User: The target is a DUF721 domain-containing protein from Bacteroidota: MAEMSIQEAMEQFLKQSKLKQRVRALEIKDVWAELMGNTIGKYTDDIKLINQQLIITTSVAPLKQELLFQKEKIRNRINELFNEHAVKEVIIK

The starting binder is a nanobody: QLQLVESGGGLVQAGGSMRLSCAASRNIDKYIMGWHRQAPGKQRELVAKILRSITVYADSVKGRFTISRDNTKNTVYLQMNSLKVEDTAVYYCAARLSFELEEYWGQGTQVTVSS

Co-folded model of the target and the binder:
Amino acid sequence: MAEMSIQEAMEQFLKQSKLKQRVRALEIKDVWAELMGNTIGKYTDDIKLINQQLIITTSVAPLKQELLFQKEKIRNRINELFNEHAVKEVIIK
Amino acid sequence: QLQLVESGGGLVQAGGSMRLSCAASRNIDKYIMGWHRQAPGKQRELVAKILRSITVYADSVKGRFTISRDNTKNTVYLQMNSLKVEDTAVYYCAARLSFELEEYWGQGTQVTVSS
Repeated sequence: MAEMSIQEAMEQFLKQSKLKQRVRALEIKDVWAELMGNTIGKYTDDIKLINQQLIITTSVAPLKQELLFQKEKIRNRINELFNEHAVKEVIIK
Repeated sequence: QLQLVESGGGLVQAGGSMRLSCAASRNIDKYIMGWHRQAPGKQRELVAKILRSITVYADSVKGRFTISRDNTKNTVYLQMNSLKVEDTAVYYCAARLSFELEEYWGQGTQVTVSS
């Protein structure tokens, strides 16, 4: 295939964007304790980045409340770390 | 207090290479370490930063500059390759804990790229 069609270029862009966000989620997991502290790091069950939504999962109710209080701070810290608008919204589950 | 001392700057021809060093007065493992630069008449801009395995670069230097660190020496490096005249600036080392607002800065080292 010598050249990529517009449709193929759009699909490749979307695939690369999803891959970037999956890599970002792994990077955020790697430094989560440095960002939020050891206790939050230990009791966070999962971190996903989908459509610029950072989804943080924890079954520990006190942690969930702390994260809800800090949603704006979390977003700002991550975007500052990566020097880009990587996260638009933080969702605590 | 964390103290940062830059070294390695000087005069270099365009297309050349240079390595800057930033020595820290204490362990830097938990700090976001970074290099910024300020050209005459311009605002200070981020060049690169590192936290653990995460590295981030300004678009203008991607592929040419590499930030790294040596934990045993509490030192951060900036390897600058394929230097351009527009890379001429004072380069500053900076450090910040991600949960604190205070940043620590070195006094800077001059890099001059001649054509």

How does it sit on the target?

Advisor: All structures and binding effects here are computed predictions, not experimental measurements. Numbering runs sequentially along each chain, without an antibody scheme.

The nanobody covers a helical surface of hydrophobic and acidic residues. Its Ile32 in CDR1 and Leu51, Ile54 and Val56 in CDR2 share a patch formed by target Val31, Leu81 and Phe82. Binder Lys49 hydrogen-bonds to the target backbone, while Arg52 and CDR3's Arg96 pair with acidic side chains.

User: What does E100G do in CDR3?

Advisor: Binder Glu100 has no lasting contact with the target. Predicted binding is essentially unchanged, so the starting sequence remains the working design. Glycine makes no steady contact either, suggesting that this side chain contributes little.

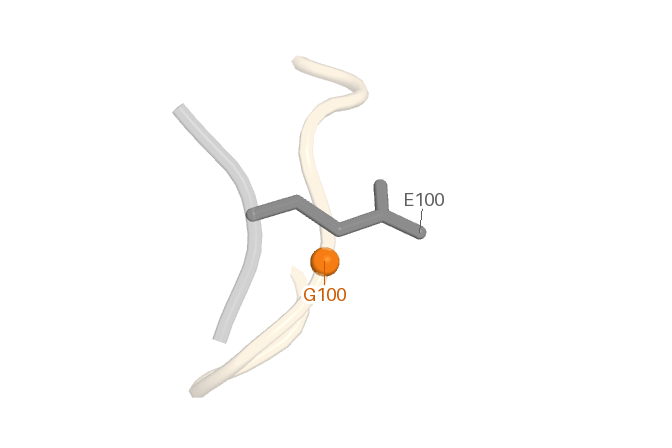
E100G is shown with no target residue near enough to draw; close-ups colour old side chains gray, new ones orange and target residues blue. Only one of the repeated predictions is pictured each time, with dashes for its possible hydrogen bonds; the text goes by what most predictions agree on, which may be fewer bonds.

User: What about I32W+R52K+S98I?

Advisor: Binder Ile32 touches target Leu81, Arg52 forms salt bridges with target Asp30 and Glu34, and Ser98 meets target Leu35 and the Glu34 backbone. The combination is predicted to impair binding. No reliable placement emerges; the added bulk may crowd the interface, but no single mutation can be blamed.

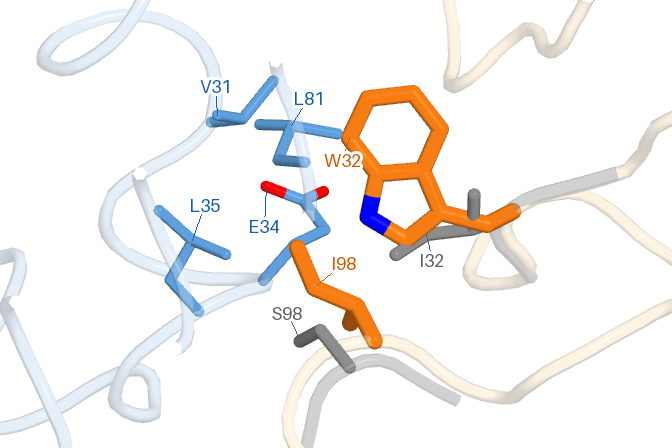
S98I and I32W are overlaid beside target Val31, Glu34, Leu35 and Leu81.

User: And F99Y?

Advisor: Binder Phe99 only grazes target Glu34, Leu35 and Arg77. The modelled interaction gets weaker. The mutant's position is uncertain, so contacts cannot explain the cost of the added hydroxyl.

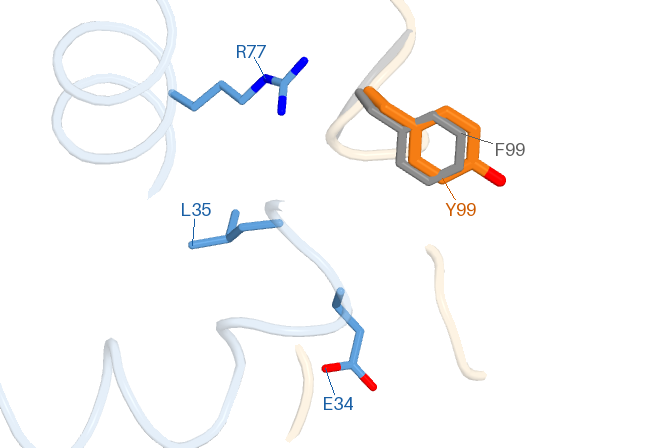
F99Y is overlaid beside target Glu34, Leu35 and Arg77.

User: What happens with R52G?

Advisor: Binder Arg52 lies against target Val31 while pairing with Asp30 and Glu34. Glycine is predicted to impair binding. The nanobody has no dependable placement, plausibly because it loses both packing and a positive charge facing the acids.

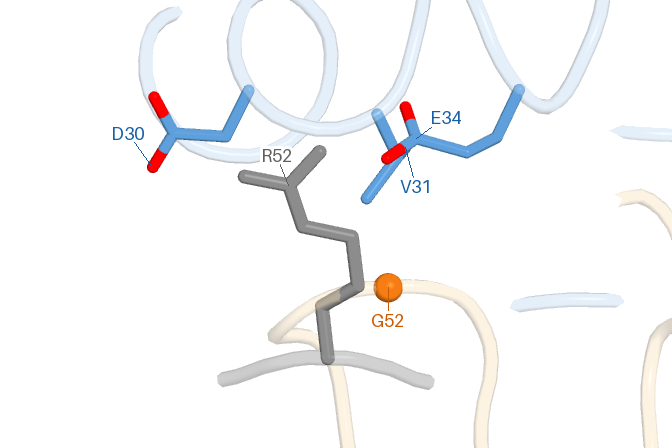
R52G appears with target Asp30, Val31 and Glu34.

User: How does R52K+R96K+S98P fare?

Advisor: Binder Arg52 pairs with target Asp30 and Glu34, Arg96 with target Glu80, and Ser98 hydrogen-bonds to the target's Glu34 backbone. Modelled binding stays about level, and the working design is kept. The nanobody sits differently, however: Lys52 meets target Leu81, Lys96 pairs with target Glu27, and Pro98 touches target Phe82. These contacts may offset those lost.

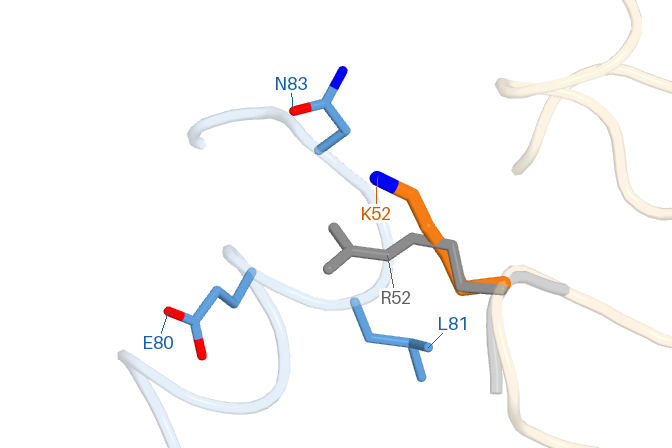
R52K is shown in an overlay with target Glu80, Leu81 and Asn83.

User: And R52K alone?

Advisor: This replaces only the arginine facing target Asp30, Val31 and Glu34. The modelled interaction gets stronger, and this mutant becomes the working design. Lys52 keeps the packing and the salt bridge to target Glu34, while trading the Asp30 salt bridge for a hydrogen bond to that residue's backbone. Its compact charged tip may fit this spot more easily.

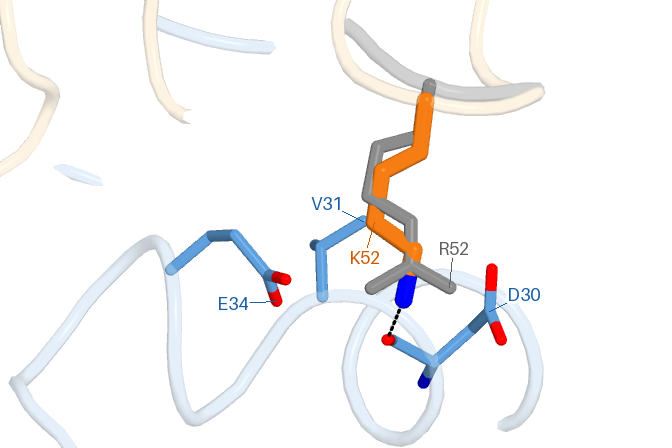
R52K appears with target Asp30, Val31 and Glu34.

User: What does L51H+R96T+F99E do on that background?

Advisor: Binder Leu51 now touches target Val31, Glu34 and Leu81, Arg96 pairs with target Glu80, and Phe99 contacts target Leu35 and Arg77. These mutations are predicted to impair binding. No clear arrangement emerges; polar groups facing hydrophobic residues and the removed salt bridge could both contribute.

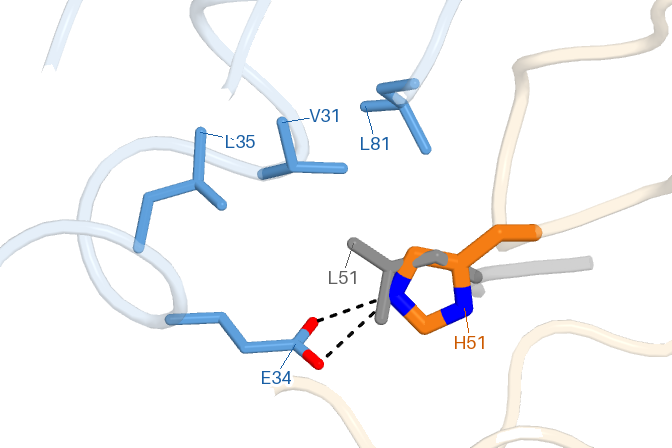
L51H appears with target Val31, Glu34, Leu35 and Leu81.

User: What about K49W+L51I+V56M?

Advisor: Binder Lys49 hydrogen-bonds to the backbone of target Glu80 and Leu81, while Leu51 and Val56 cover the hydrophobic patch. The interaction gets weaker in the model. The nanobody relocates, putting Trp49 on target Met10, Ile51 on target Val23, and Met56 on target Phe13 and Leu19. The altered CDR2 probably matches the original site less well.

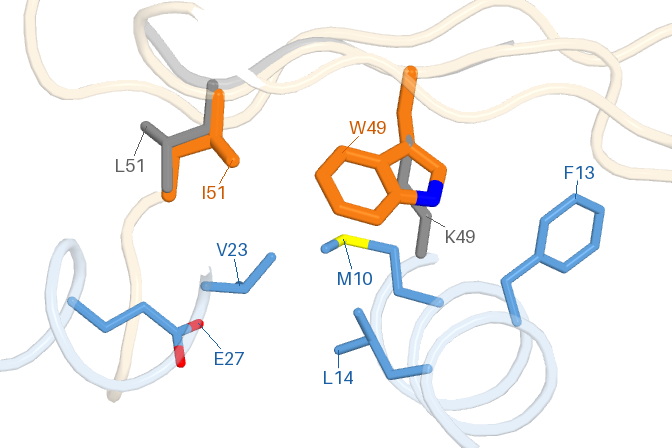
L51I and K49W are shown in an overlay with target Met10, Phe13, Leu14, Val23 and Glu27.

User: And S98P by itself?

Advisor: In the working design, Ser98 rests on target Leu35 and hydrogen-bonds to its backbone. Proline is predicted to impair binding. It lies against target Glu34 and Leu35 but cannot donate a hydrogen bond, which may be the cost in this setting.

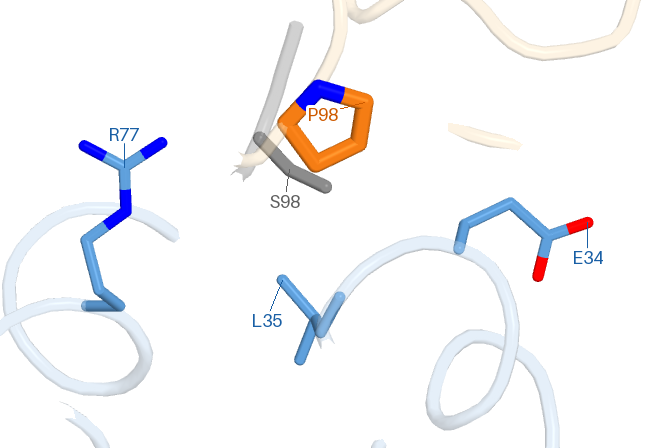
S98P appears with target Glu34, Leu35 and Arg77.

User: What follows from L51I+K52R+S98K?

Advisor: Binder Leu51 and Lys52 both touch target Val31 and Glu34, and Ser98 holds target Leu35. The modelled interaction gets much weaker. Without a trustworthy placement, the effects of altered branching and larger charged side chains cannot be separated.

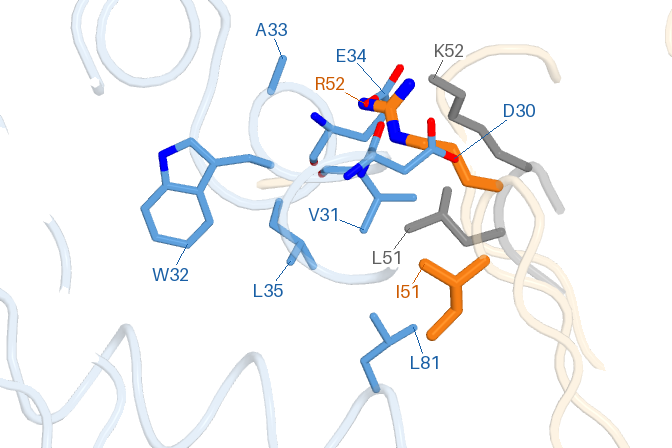
K52R and L51I are overlaid near target Asp30, Val31, Glu34, Leu35 and Leu81.

User: How about K52N+S98W+F99Y?

Advisor: Binder Lys52 pairs with target Glu34, while Ser98 and Phe99 lean on target Leu35. This set is predicted to impair binding. Trp98 reaches target Leu35, Met36 and Arg77, and the Tyr99 backbone bonds to target Lys73. However, Asn52 keeps only target Val31, and binder Leu51 loses target Val31 and Glu34. The CDR2 losses may outweigh the CDR3 gains.

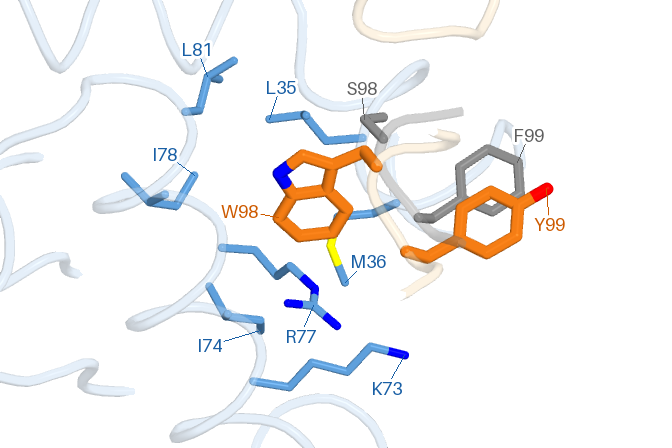
S98W and F99Y appear with target Leu35, Met36, Lys73, Ile74 and Arg77.

User: What does I32F do?

Advisor: Binder Ile32 sits against target Leu81. Phenylalanine is predicted to impair binding severely. The mutant has no well-defined position, perhaps because a rigid ring cannot fit where isoleucine does, although both are hydrophobic.

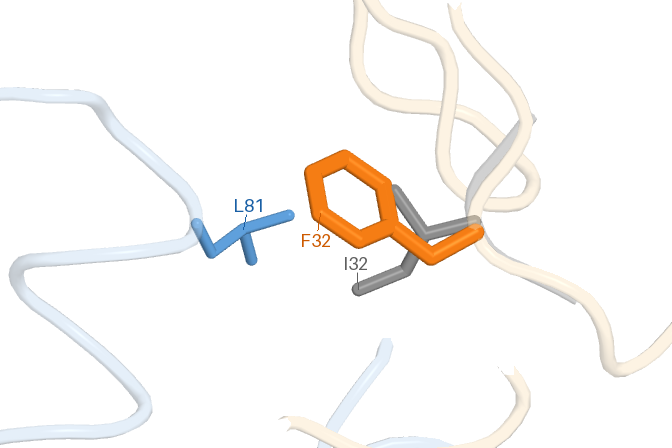
I32F is overlaid beside target Leu81.

User: And K49H+I54F+R96K?

Advisor: Binder Lys49 and Arg96 both engage target Glu80, and Ile54 nestles among target Glu27, Val31 and Phe82. The computed interaction becomes far weaker. Placement is unresolved; histidine's shorter reach or phenylalanine's bulk could be responsible, but neither is isolated.

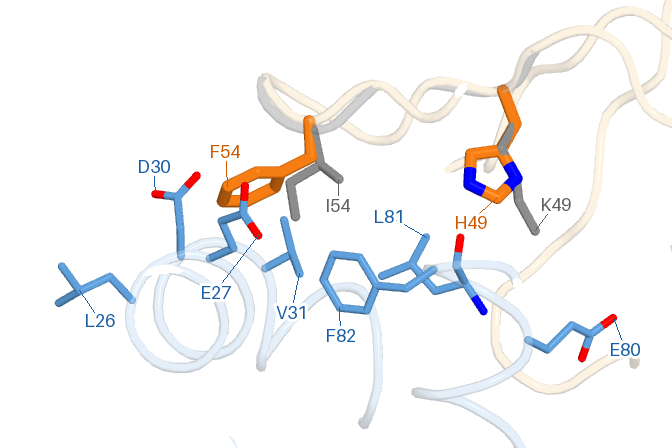
I54F and K49H are overlaid near target Glu27, Val31, Glu80, Leu81 and Phe82.

User: What happens with K52R+T55I+S98P?

Advisor: Binder Lys52 engages target Asp30, Val31 and Glu34, Thr55 has no stable partner, and Ser98 bonds to target Leu35. The modelled interaction gets weaker. Arg52 pairs with both acids, Ile55 stays uninvolved, and Pro98 touches Leu35 without the hydrogen bond. This agrees with the single mutants at 52 and 98, though arginine's contacts do not explain its disadvantage.

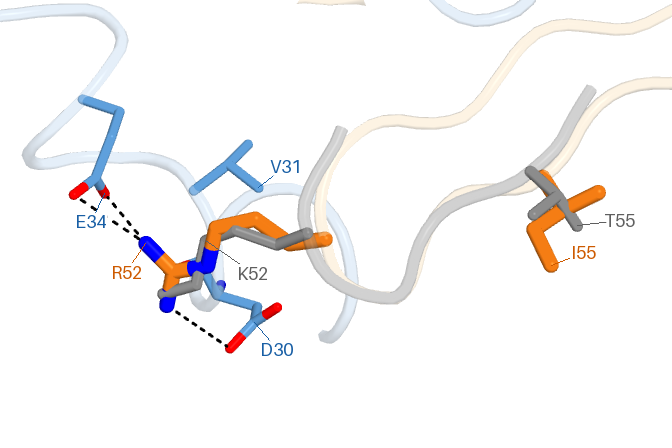
K52R and T55I appear with target Asp30, Val31 and Glu34.

User: How does I32Y+L51I+F99L fare?

Advisor: Binder Ile32 and Leu51 share target Leu81, and Phe99 rests on target Leu35. The trio is predicted to impair binding greatly. No reliable arrangement is found. A ring at 32 is a plausible cause given I32F, although the other mutations may contribute.

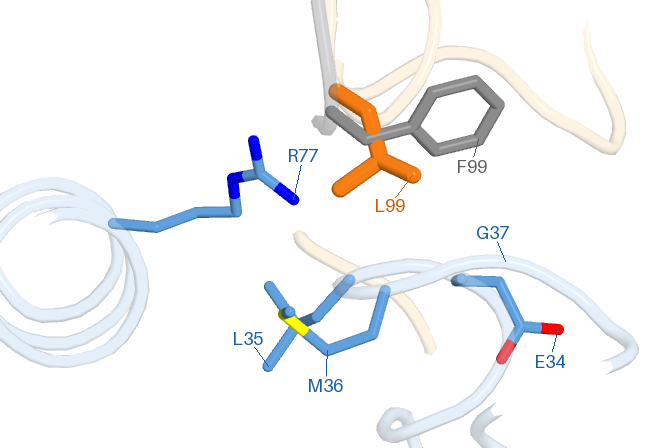
F99L is overlaid beside target Glu34, Leu35, Met36, Gly37 and Arg77.

User: What about T55I+S98P+F99W?

Advisor: Binder Thr55 lacks a steady contact, Ser98 and Phe99 touch target Leu35, and the Phe99 backbone bonds to target Arg77. The modelled interaction gets much stronger, making this the working design.

Trp99 keeps that backbone bond and spreads across target Leu35, Met36, Gln70, Lys73, Ile74 and Arg77. Pro98 meets target Glu34 and Leu35, Ile55 remains uninvolved, and binder Ser53 gains a backbone hydrogen bond to target Asp30. The broad indole probably covers nonpolar surface that phenylalanine and tyrosine cannot span. Since S98P was unfavorable alone, F99W is the likeliest driver, but no mutant isolates it.

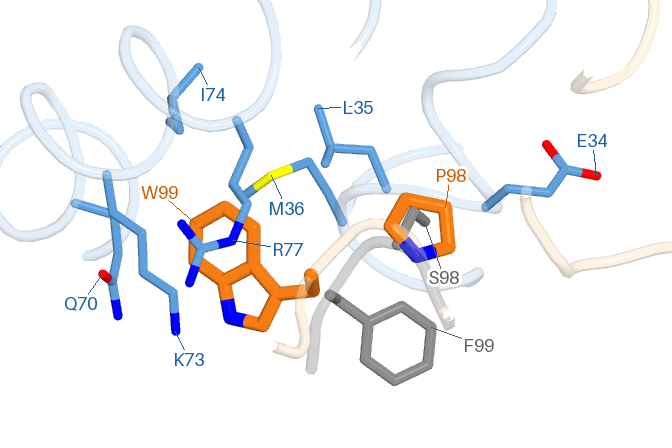
F99W and S98P appear with target Glu34, Leu35, Met36, Gln70, Lys73, Ile74 and Arg77.

User: And K52G+P98Y+W99E?

Advisor: Binder Lys52 now pairs with target Asp30 and Glu34, Pro98 touches target Glu34 and Leu35, and Trp99 spans the surface around target Met36 and Ile74. This is predicted to impair binding sharply. The nanobody shifts, and although Tyr98 reaches target Leu35, Arg77, Glu80 and Leu81, Gly52 and Glu99 only skim the surface. Losing both the salt bridges and the indole packing is the likely reason.

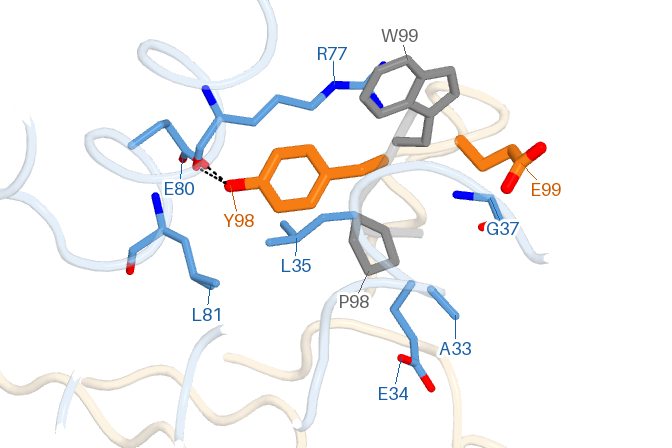
W99E and P98Y are shown in an overlay with target Glu34, Leu35, Gly37, Arg77, Glu80 and Leu81.

User: Which design comes out best overall?

Advisor: The one carrying R52K+T55I+S98P+F99W, which has a confidently modelled interface and far stronger predicted binding than the start: QLQLVESGGGLVQAGGSMRLSCAASRNIDKYIMGWHRQAPGKQRELVAKILKSIIVYADSVKGRFTISRDNTKNTVYLQMNSLKVEDTAVYYCAARLPWELEEYWGQGTQVTVSS

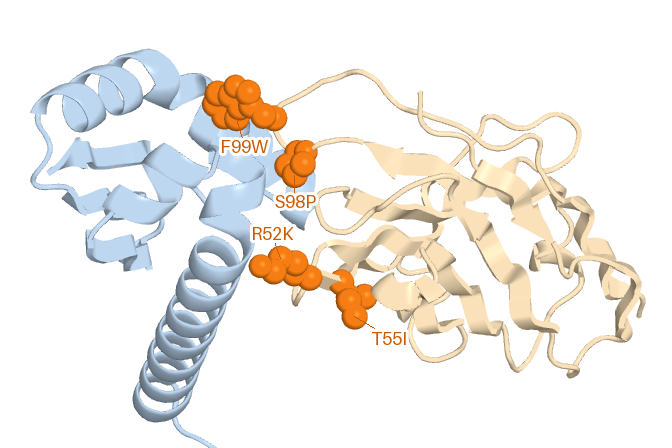
The whole complex shows the target in pale blue and the binder in pale orange, with side chains that differ from the start as orange spheres.

User: What does this target want from a binder?

Advisor: The predictions favor close hydrophobic packing with a positive charge beside it. At binder position 52, lysine suits target Asp30 and Glu34 better than arginine or glycine. At 99, they favor tryptophan reaching from target Leu35 and Met36 to the helix bearing Ile74 and Arg77. That benefit is seen together with Pro98 and Ile55, and the latter makes no steady contact.

Over target Val31, Leu81 and Phe82, the favored design keeps the binder's aliphatic Ile32, Leu51, Ile54 and Val56, with Lys49 bonding to the nearby target backbone. Of these, only position 32 is mutated alone, so the other preferences are less certain.

The predictions argue against aromatic rings at 32, removing the charge at 52, and proline at 98 without Trp99. Tyrosine at 99 is also disfavored, as are the combinations that put glutamate or leucine there.